Student: Which surface of the target, an OmpR/PhoB-type domain-containing protein from Clostridia, does this 63-residue minibinder cover?

The target sequence is MFDITSDKVYVKTFGGFDLYYQGELIYFSSSKAKELLAILVDWSGKEVTLSHLAEILNEGERDETAAKQAVHLAWHRLKQTLKKYGIEKIVVKGRGTYAINKEAVVCDSYDMVRQVQGASNFFVGEYMPEYSWAEVTLSNLIRDYFEEGES

The starting binder is MTPDERLAIALKARLEAILDMQEALELDGDAENRRFHALNDEFQATHAEYRATEERIRRRRAQ

Modelled complex:
Amino acid sequence: MFDITSDKVYVKTFGGFDLYYQGELIYFSSSKAKELLAILVDWSGKEVTLSHLAEILNEGERDETAAKQAVHLAWHRLKQTLKKYGIEKIVVKGRGTYAINKEAVVCDSYDMVRQVQGASNFFVGEYMPEYSWAEVTLSNLIRDYFEEGES
Amino acid sequence: MTPDERLAIALKARLEAILDMQEALELDGDAENRRFHALNDEFQATHAEYRATEERIRRRRAQ
Repeated sequence: MFDITSDKVYVKTFGGFDLYYQGELIYFSSSKAKELLAILVDWSGKEVTLSHLAEILNEGERDETAAKQAVHLAWHRLKQTLKKYGIEKIVVKGRGTYAINKEAVVCDSYDMVRQVQGASNFFVGEYMPEYSWAEVTLSNLIRDYFEEGES
Repeated sequence: MTPDERLAIALKARLEAILDMQEALELDGDAENRRFHALNDEFQATHAEYRATEERIRRRRAQ
């Protein structure tokens, strides 16, 4: 349930990756820009290097300079999308590093990890199903939050 | 060192310089966005020439 007057960006990761701001679904015309943001969300505020993003975003690309260029292009398109909605604050960039700004977002998987009451009720066994690299986090969520309560 | 080997080194260095210049952009307005697009165009052309040069080197070494 999203508060349409909130200045926070709502990030849905269960059942699919989408963003909402003030009741509006954020439309990404670039799938690579959307995926770049998903990687940053998955890292939960930790800084991700350009080299690491290049490896994740461009799986199978052997040419390191081409992979890094693809990240720069995806980042440029991501910034343009975020600017359209006035939500550039949800990302931060350092020198060669990129991160989600956790203070600017409310995220279903973050709430579940923090054990916010009722947060696990929204988890139905899918976490960012669009992205194969998200399987590690999915496995951790299942192990730590469906099984822990039984033992 | 062959002329193609020397060219590949220069092209790779230029690709790296383009990446560094893009990394330094803040993307805060039309001038920087135009700069980004110009650097992207140069990257594409330079990278295509780099790949062609590397292929010539590989073919020569396979003879």

Tutor: Mostly one helical face, running from the target's Thr65 through Gln69, His72 and Leu73 to His76, with Asp63, Lys93, Gly96 and Tyr98 nearby. The binder lays two helices and their connecting loop across it. Every structure and binding outcome here is a computer prediction, not a measurement. Each round makes replacements in the incumbent, the best design so far, and is compared with it.

Student: The first round changes Phe36 to Tyr and Phe43 to Ser in the binder's second helix. Phe36 rests against the target's His72, Leu73 and His76, and Phe43 against Thr65, Ala66 and Gln69. What happens?

Tutor: The pair is predicted to be very harmful. No reliable bound arrangement emerges, so new contacts cannot be described. Adding a hydroxyl to one ring and removing the other may undermine the nonpolar contact, but either could be responsible.

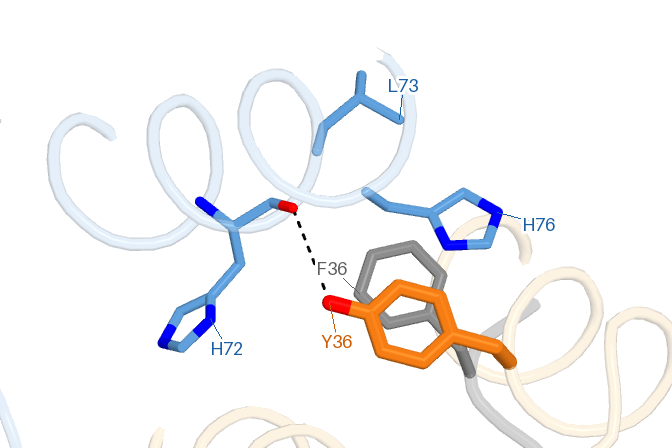
Binder Phe36 to Tyr beside target His72, Leu73 and His76, with the old side chain gray, the new one orange and target residues blue. Each close-up shows one of several predicted models, with close polar atoms joined by dashes; some don't hold up in repeat predictions, and the text doesn't count them.

Student: What about Glu16 to Trp, in the first helix? The glutamate has no consistent contact with the target.

Tutor: It is predicted to be harmless, with no clear gain, so the incumbent stays. The tryptophan lies against the target's Glu64, Thr65 and Lys68, and binder Leu15 settles against Thr65. Covering such polar surface may bring little reward.

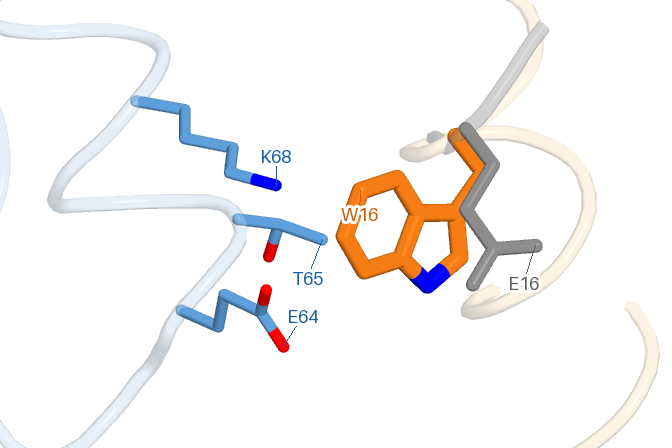
Binder Glu16 to Trp, with target Glu64, Thr65 and Lys68.

Student: Suppose the two phenylalanines along the target helix change differently: Phe36 to Leu and Phe43 to Met.

Tutor: The modelled interface deteriorates sharply. Leu36 keeps only the target's His76, and Met43 only Gln69. Binder Glu26 picks up His72 and Trp75, but Gln22 loses its hydrogen bond to His72. Both new side chains are nonpolar, so I infer that the breadth of a ring matters at one or both positions.

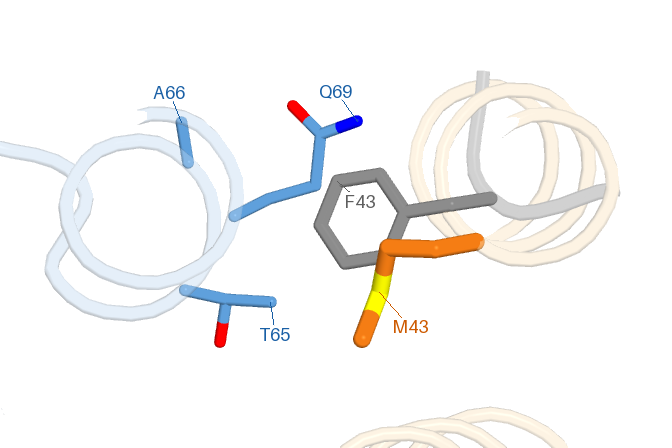
Binder Phe43 to Met, with target Thr65, Ala66 and Gln69.

Student: Further along the second helix, Tyr50 makes no lasting contact with the target. How does Tyr50 to Trp fare?

Tutor: Predicted binding is essentially unchanged, and the replacement is not kept. Trp50 only grazes the target's Asp63, while binder Phe43 slips off Ala66. The position is probably too peripheral for a larger ring to matter.

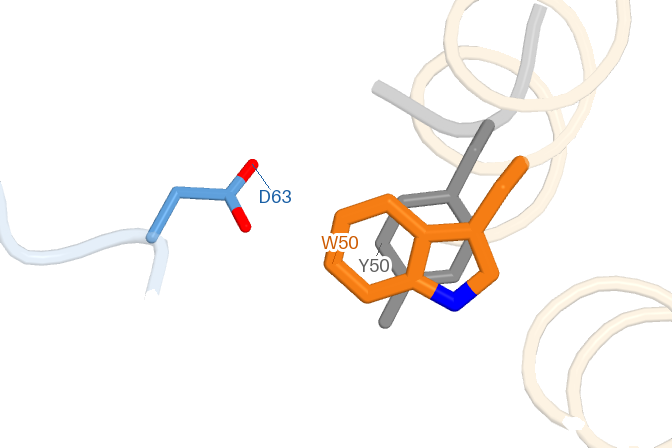
Binder Tyr50 to Trp, with target Asp63.

Student: Now Lys12 to Glu with Leu27 to Ile. Lys12, in the first helix, leans on the target's Thr65, and Leu27, in the loop, on His76.

Tutor: That design is a much poorer predicted binder. Ile27 still meets His76, but Glu12 loses hold of the target, and binder Glu23 loses its hydrogen bond to His72. A negative charge may be unwelcome near the target's Asp63, or isoleucine's branching may disturb the loop. This round cannot separate them.

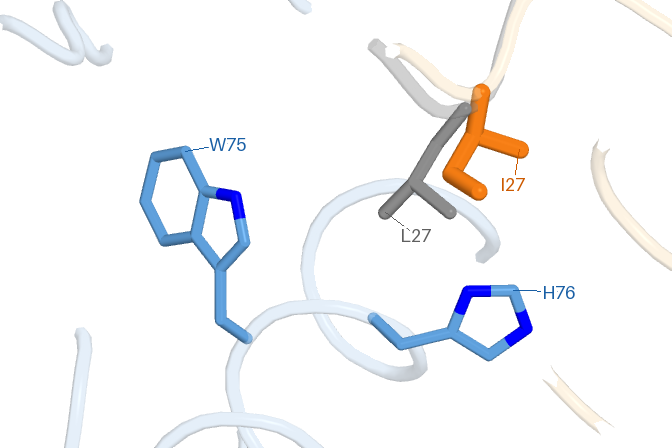
Binder Leu27 to Ile, with target Trp75 and His76.

Student: Leu19, in the first helix, fits among the target's Thr65, Lys68, Gln69 and His72. What about Leu19 to Trp, plus Phe43 to Gln at the ring covering Thr65, Ala66 and Gln69?

Tutor: Together they are expected to hurt. Trp19 reaches the target's Leu50 but leaves Thr65 and Gln69, and Gln43 touches only Gln69. Binder Leu27 gains contacts with Lys79 and Lys83, which apparently do not compensate. Both replacements uncover Thr65, which may be the cost.

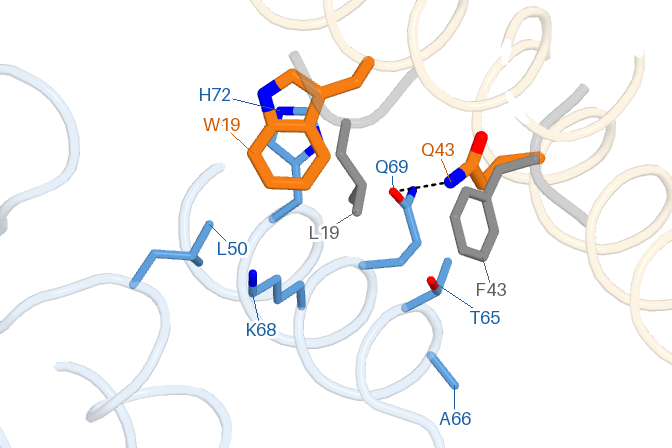
Binder Leu19 to Trp and Phe43 to Gln, with target Leu50, Thr65, Ala66, Lys68, Gln69 and His72.

Student: Gln22, also in the first helix, touches the target's His72 and hydrogen bonds to it. What does Gln22 to Arg do?

Tutor: It is expected to give a far weaker binder. Arginine still touches His72, but its hydrogen bond goes to Gln69 instead. Glutamine can both donate and accept hydrogen bonds, whereas arginine is a long, charged donor, so it probably suits this histidine poorly.

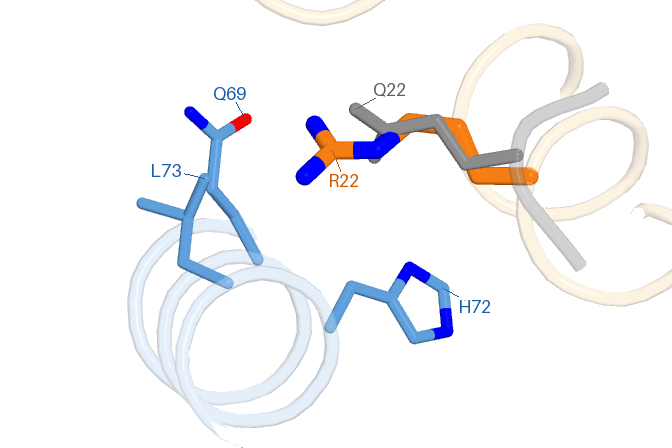
Binder Gln22 to Arg, with target Gln69, His72 and Leu73.

Student: Its neighbor Glu23 touches the target's His72, hydrogen bonds to His72, Tyr98 and the Gly96 backbone, and forms a salt bridge with Lys93. Take Glu23 to Asp, along with Leu15 to Tyr, where the leucine just brushes Thr65.

Tutor: The modelled interface deteriorates badly. Tyr15 lies against Thr65, and Asp23 keeps the salt bridge and the Gly96 bond but loses His72 and Tyr98. Keeping the charge is apparently not enough, though the tyrosine may share the blame.

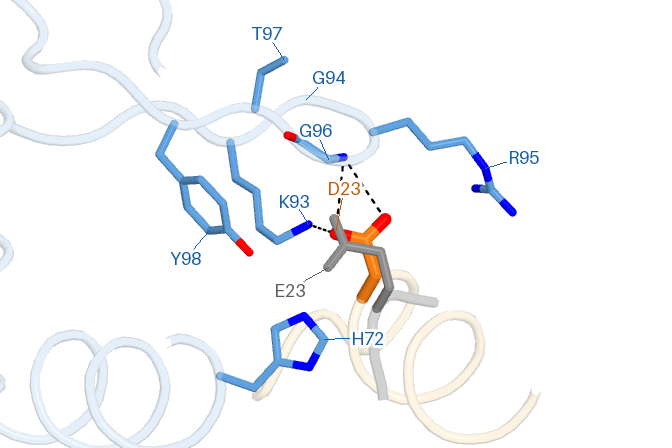
Binder Glu23 to Asp, with target His72, Lys93, Gly94, Arg95, Gly96, Thr97 and Tyr98.

Student: And Glu23 to Lys alone, reversing the charge that pairs with the target's Lys93?

Tutor: That is predicted to be harmful. Lys23 touches Gly96 and its backbone bonds to Lys93, but the salt bridge and the bonds to His72 and Tyr98 disappear. Those losses, and a positive charge beside Lys93, could explain it.

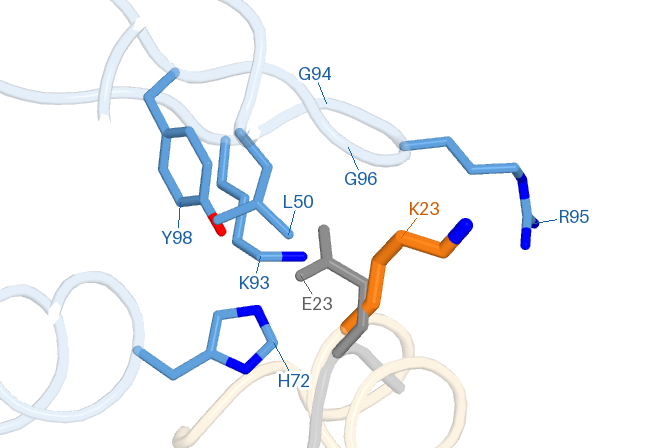
Binder Glu23 to Lys, with target Leu50, His72, Lys93, Gly94, Arg95, Gly96 and Tyr98.

Student: Glu23 to Tyr puts an uncharged ring into that same polar network. What follows?

Tutor: A poorer predicted binder. Tyr23 nestles against the target's Lys93, Gly96 and Tyr98 and hydrogen bonds to the backbones of Gly94 and Gly96. Yet it abandons His72 and the salt bridge, suggesting that these new contacts are worth less than the old ones.

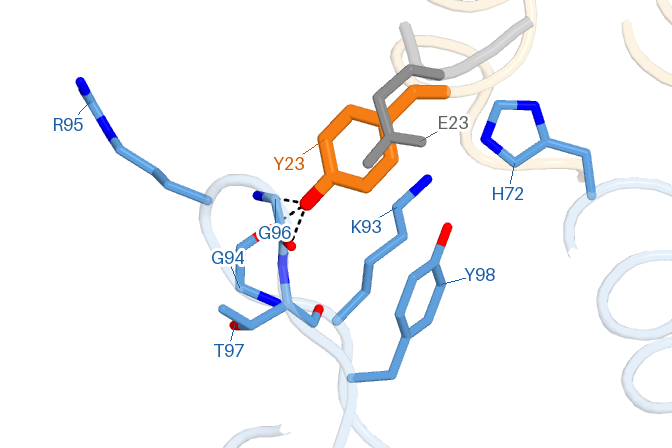
Binder Glu23 to Tyr, with target His72, Lys93, Gly94, Arg95, Gly96, Thr97 and Tyr98.

Student: Consider Glu23 to Gly, removing that side chain, with Leu19 to Met at the spot among the target's Thr65, Lys68, Gln69 and His72.

Tutor: The combination is expected to hurt greatly. Met19 preserves all of leucine's partners, while Gly23 has only a backbone bond to Lys93. I suspect the glycine, which also tends to destabilize helices, but the methionine is never tested alone.

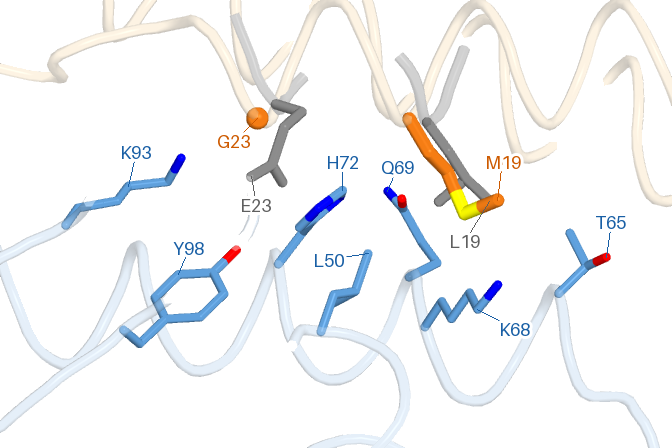
Binder Leu19 to Met and Glu23 to Gly, with target Leu50, Thr65, Lys68, Gln69, His72, Lys93 and Tyr98.

Student: What about Leu19 to Phe by itself, in that same nook?

Tutor: The design is expected to be a weaker binder. Like tryptophan, phenylalanine meets the target's Leu50, Lys68 and His72 and gives up Thr65 and Gln69, although binder Arg51 gains a salt bridge with Asp63. A rigid ring seems to fit here less well than leucine.

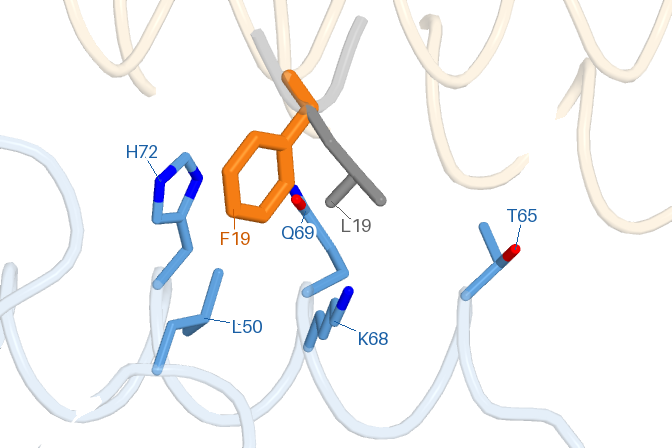
Binder Leu19 to Phe, with target Leu50, Thr65, Lys68, Gln69 and His72.

Student: Back to the glutamate that links the target's His72, Lys93, Gly96 and Tyr98. How does Glu23 to Ser fare?

Tutor: It is predicted to be harmless, though no advance, so glutamate stays. Ser23 has no salt bridge, but it hydrogen bonds to His72, and its backbone bonds to Lys93. Aspartate, lysine, tyrosine and glycine all lack the His72 bond, so I infer that it matters more than the charge.

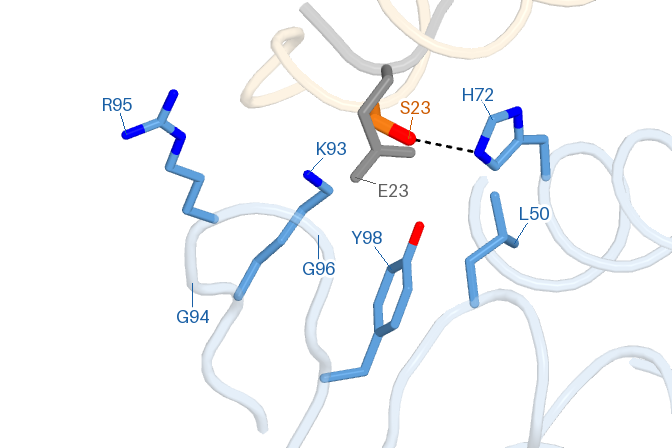
Binder Glu23 to Ser, with target Leu50, His72, Lys93, Gly94, Arg95, Gly96 and Tyr98.

Student: Gly29 sits in the binder's loop without any regular target contact. What comes of Gly29 to Ser?

Tutor: The modelled interface improves, and this becomes the incumbent. Ser29 has no regular contact either, but neighboring Asp28 gains a salt bridge with the target's Lys79. Serine is less flexible than glycine and may steady the loop in a shape that presents the aspartate.

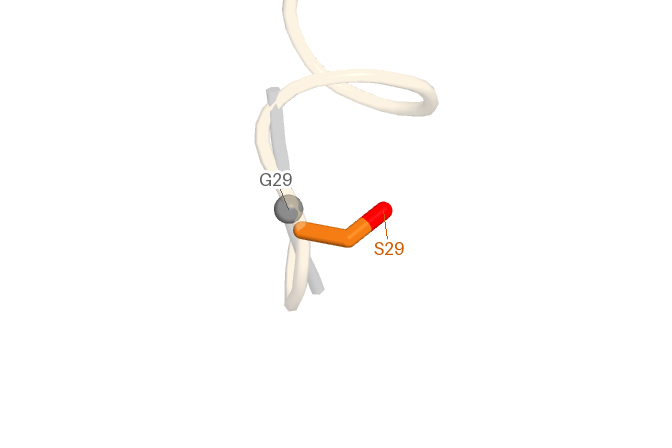
Binder Gly29 to Ser, with no target residue close enough to be drawn.

Student: With Ser29 in place, take Glu26 to Asp and Phe36 to Tyr. Glu26, in the loop, skims the target's Lys79, and Phe36 covers His72, Leu73 and His76.

Tutor: This is a far poorer predicted binder. Asp26 still skims Lys79. Tyr36 keeps both histidines but trades nonpolar contact with Leu73 for a hydrogen bond to its backbone. Both designs containing Tyr36 fare badly, so the hydroxyl is suspect, although each carries a second replacement.

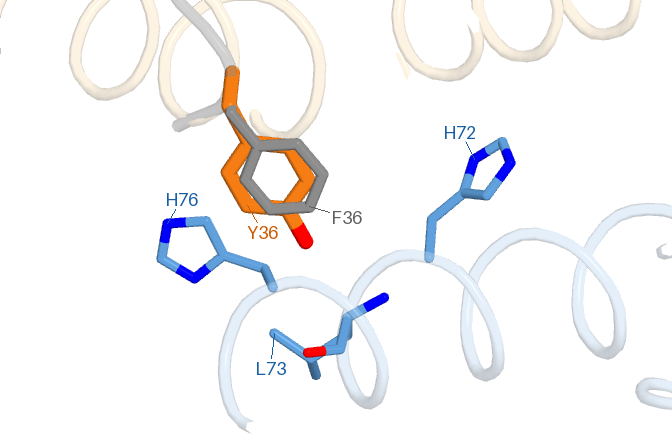
Binder Phe36 to Tyr, with target His72, Leu73 and His76.

Student: Asn40, between the two phenylalanines on the second helix, hydrogen bonds to the target's Gln69. What about Asn40 to Tyr?

Tutor: It is predicted to be helpful, and joins Ser29 in the incumbent. The hydrogen bond goes, but the ring lies across Gln69 and Leu73. It probably fills the space between Phe36 and Phe43, burying more of the target's nonpolar leucine.

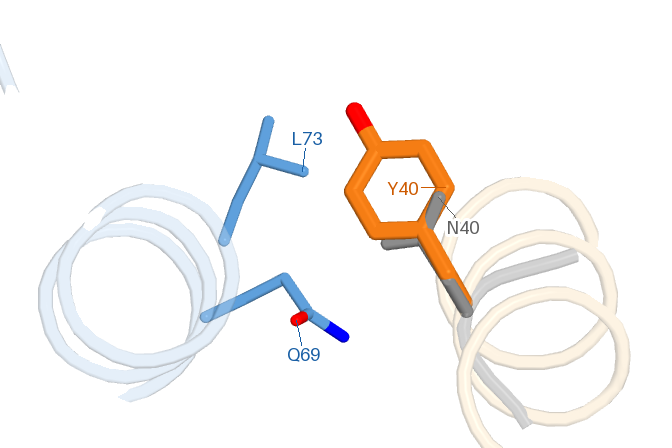
Binder Asn40 to Tyr, with target Gln69 and Leu73.

Student: Now Glu16 to Trp comes with His37 to Val. In this incumbent, Glu16 brushes the target's Thr65, and His37, in the second helix, brushes His76.

Tutor: The result is expected to be a stronger binder, and both are kept. Trp16 again covers Glu64, Thr65 and Lys68, while Val37 only brushes His76. Binder Lys12 gains a salt bridge with Asp63 and a hydrogen bond to Thr65. Trp16 alone made no clear difference earlier, so the gain could come from Val37, the pairing or the changed background.

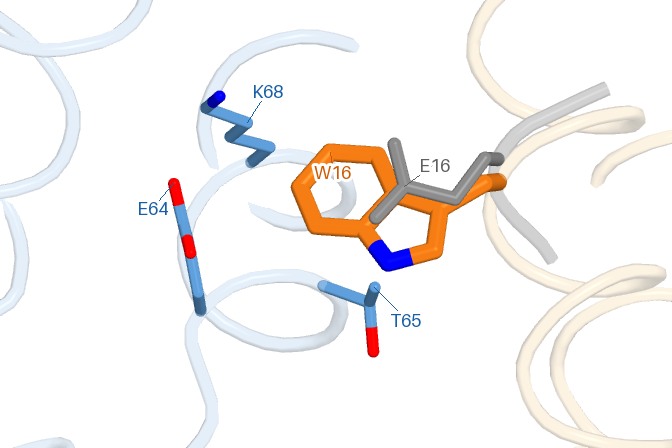
Binder Glu16 to Trp, with target Glu64, Thr65 and Lys68.

Student: Which design is best overall?

Tutor: That one, carrying Glu16 to Trp, Gly29 to Ser, His37 to Val and Asn40 to Tyr. It is a much better predicted binder than the start, with a confidently modelled interface.

Its sequence is MTPDERLAIALKARLWAILDMQEALELDSDAENRRFVALYDEFQATHAEYRATEERIRRRRAQ

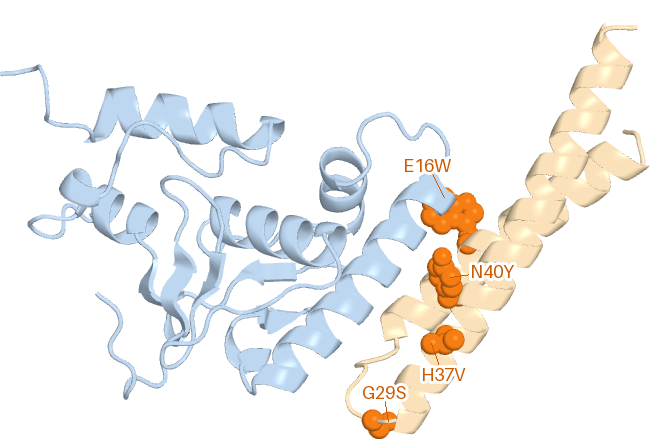
The whole final complex, with the target pale blue, the binder pale orange and side chains that differ from the start as orange spheres.

Student: So what does this target want from a binder?

Tutor: The predictions favor a row of rings, binder Phe36, Tyr40 and Phe43, along the target helix from Thr65 to His76, with Leu19 fitting beside Thr65 and Gln69. The target's His72 appears to want hydrogen bonds, from Gln22 and from glutamate or serine at binder position 23. At the edges, the best design pairs binder Lys12 with Asp63 and, with Ser29 in the loop, Asp28 with Lys79.

They disfavor rings at binder position 19, arginine at 22, and side chains at 23 that lose His72. On evidence from paired replacements only, they also argue against tyrosine at 36, glutamate at 12, and giving up the rings at 36 and 43.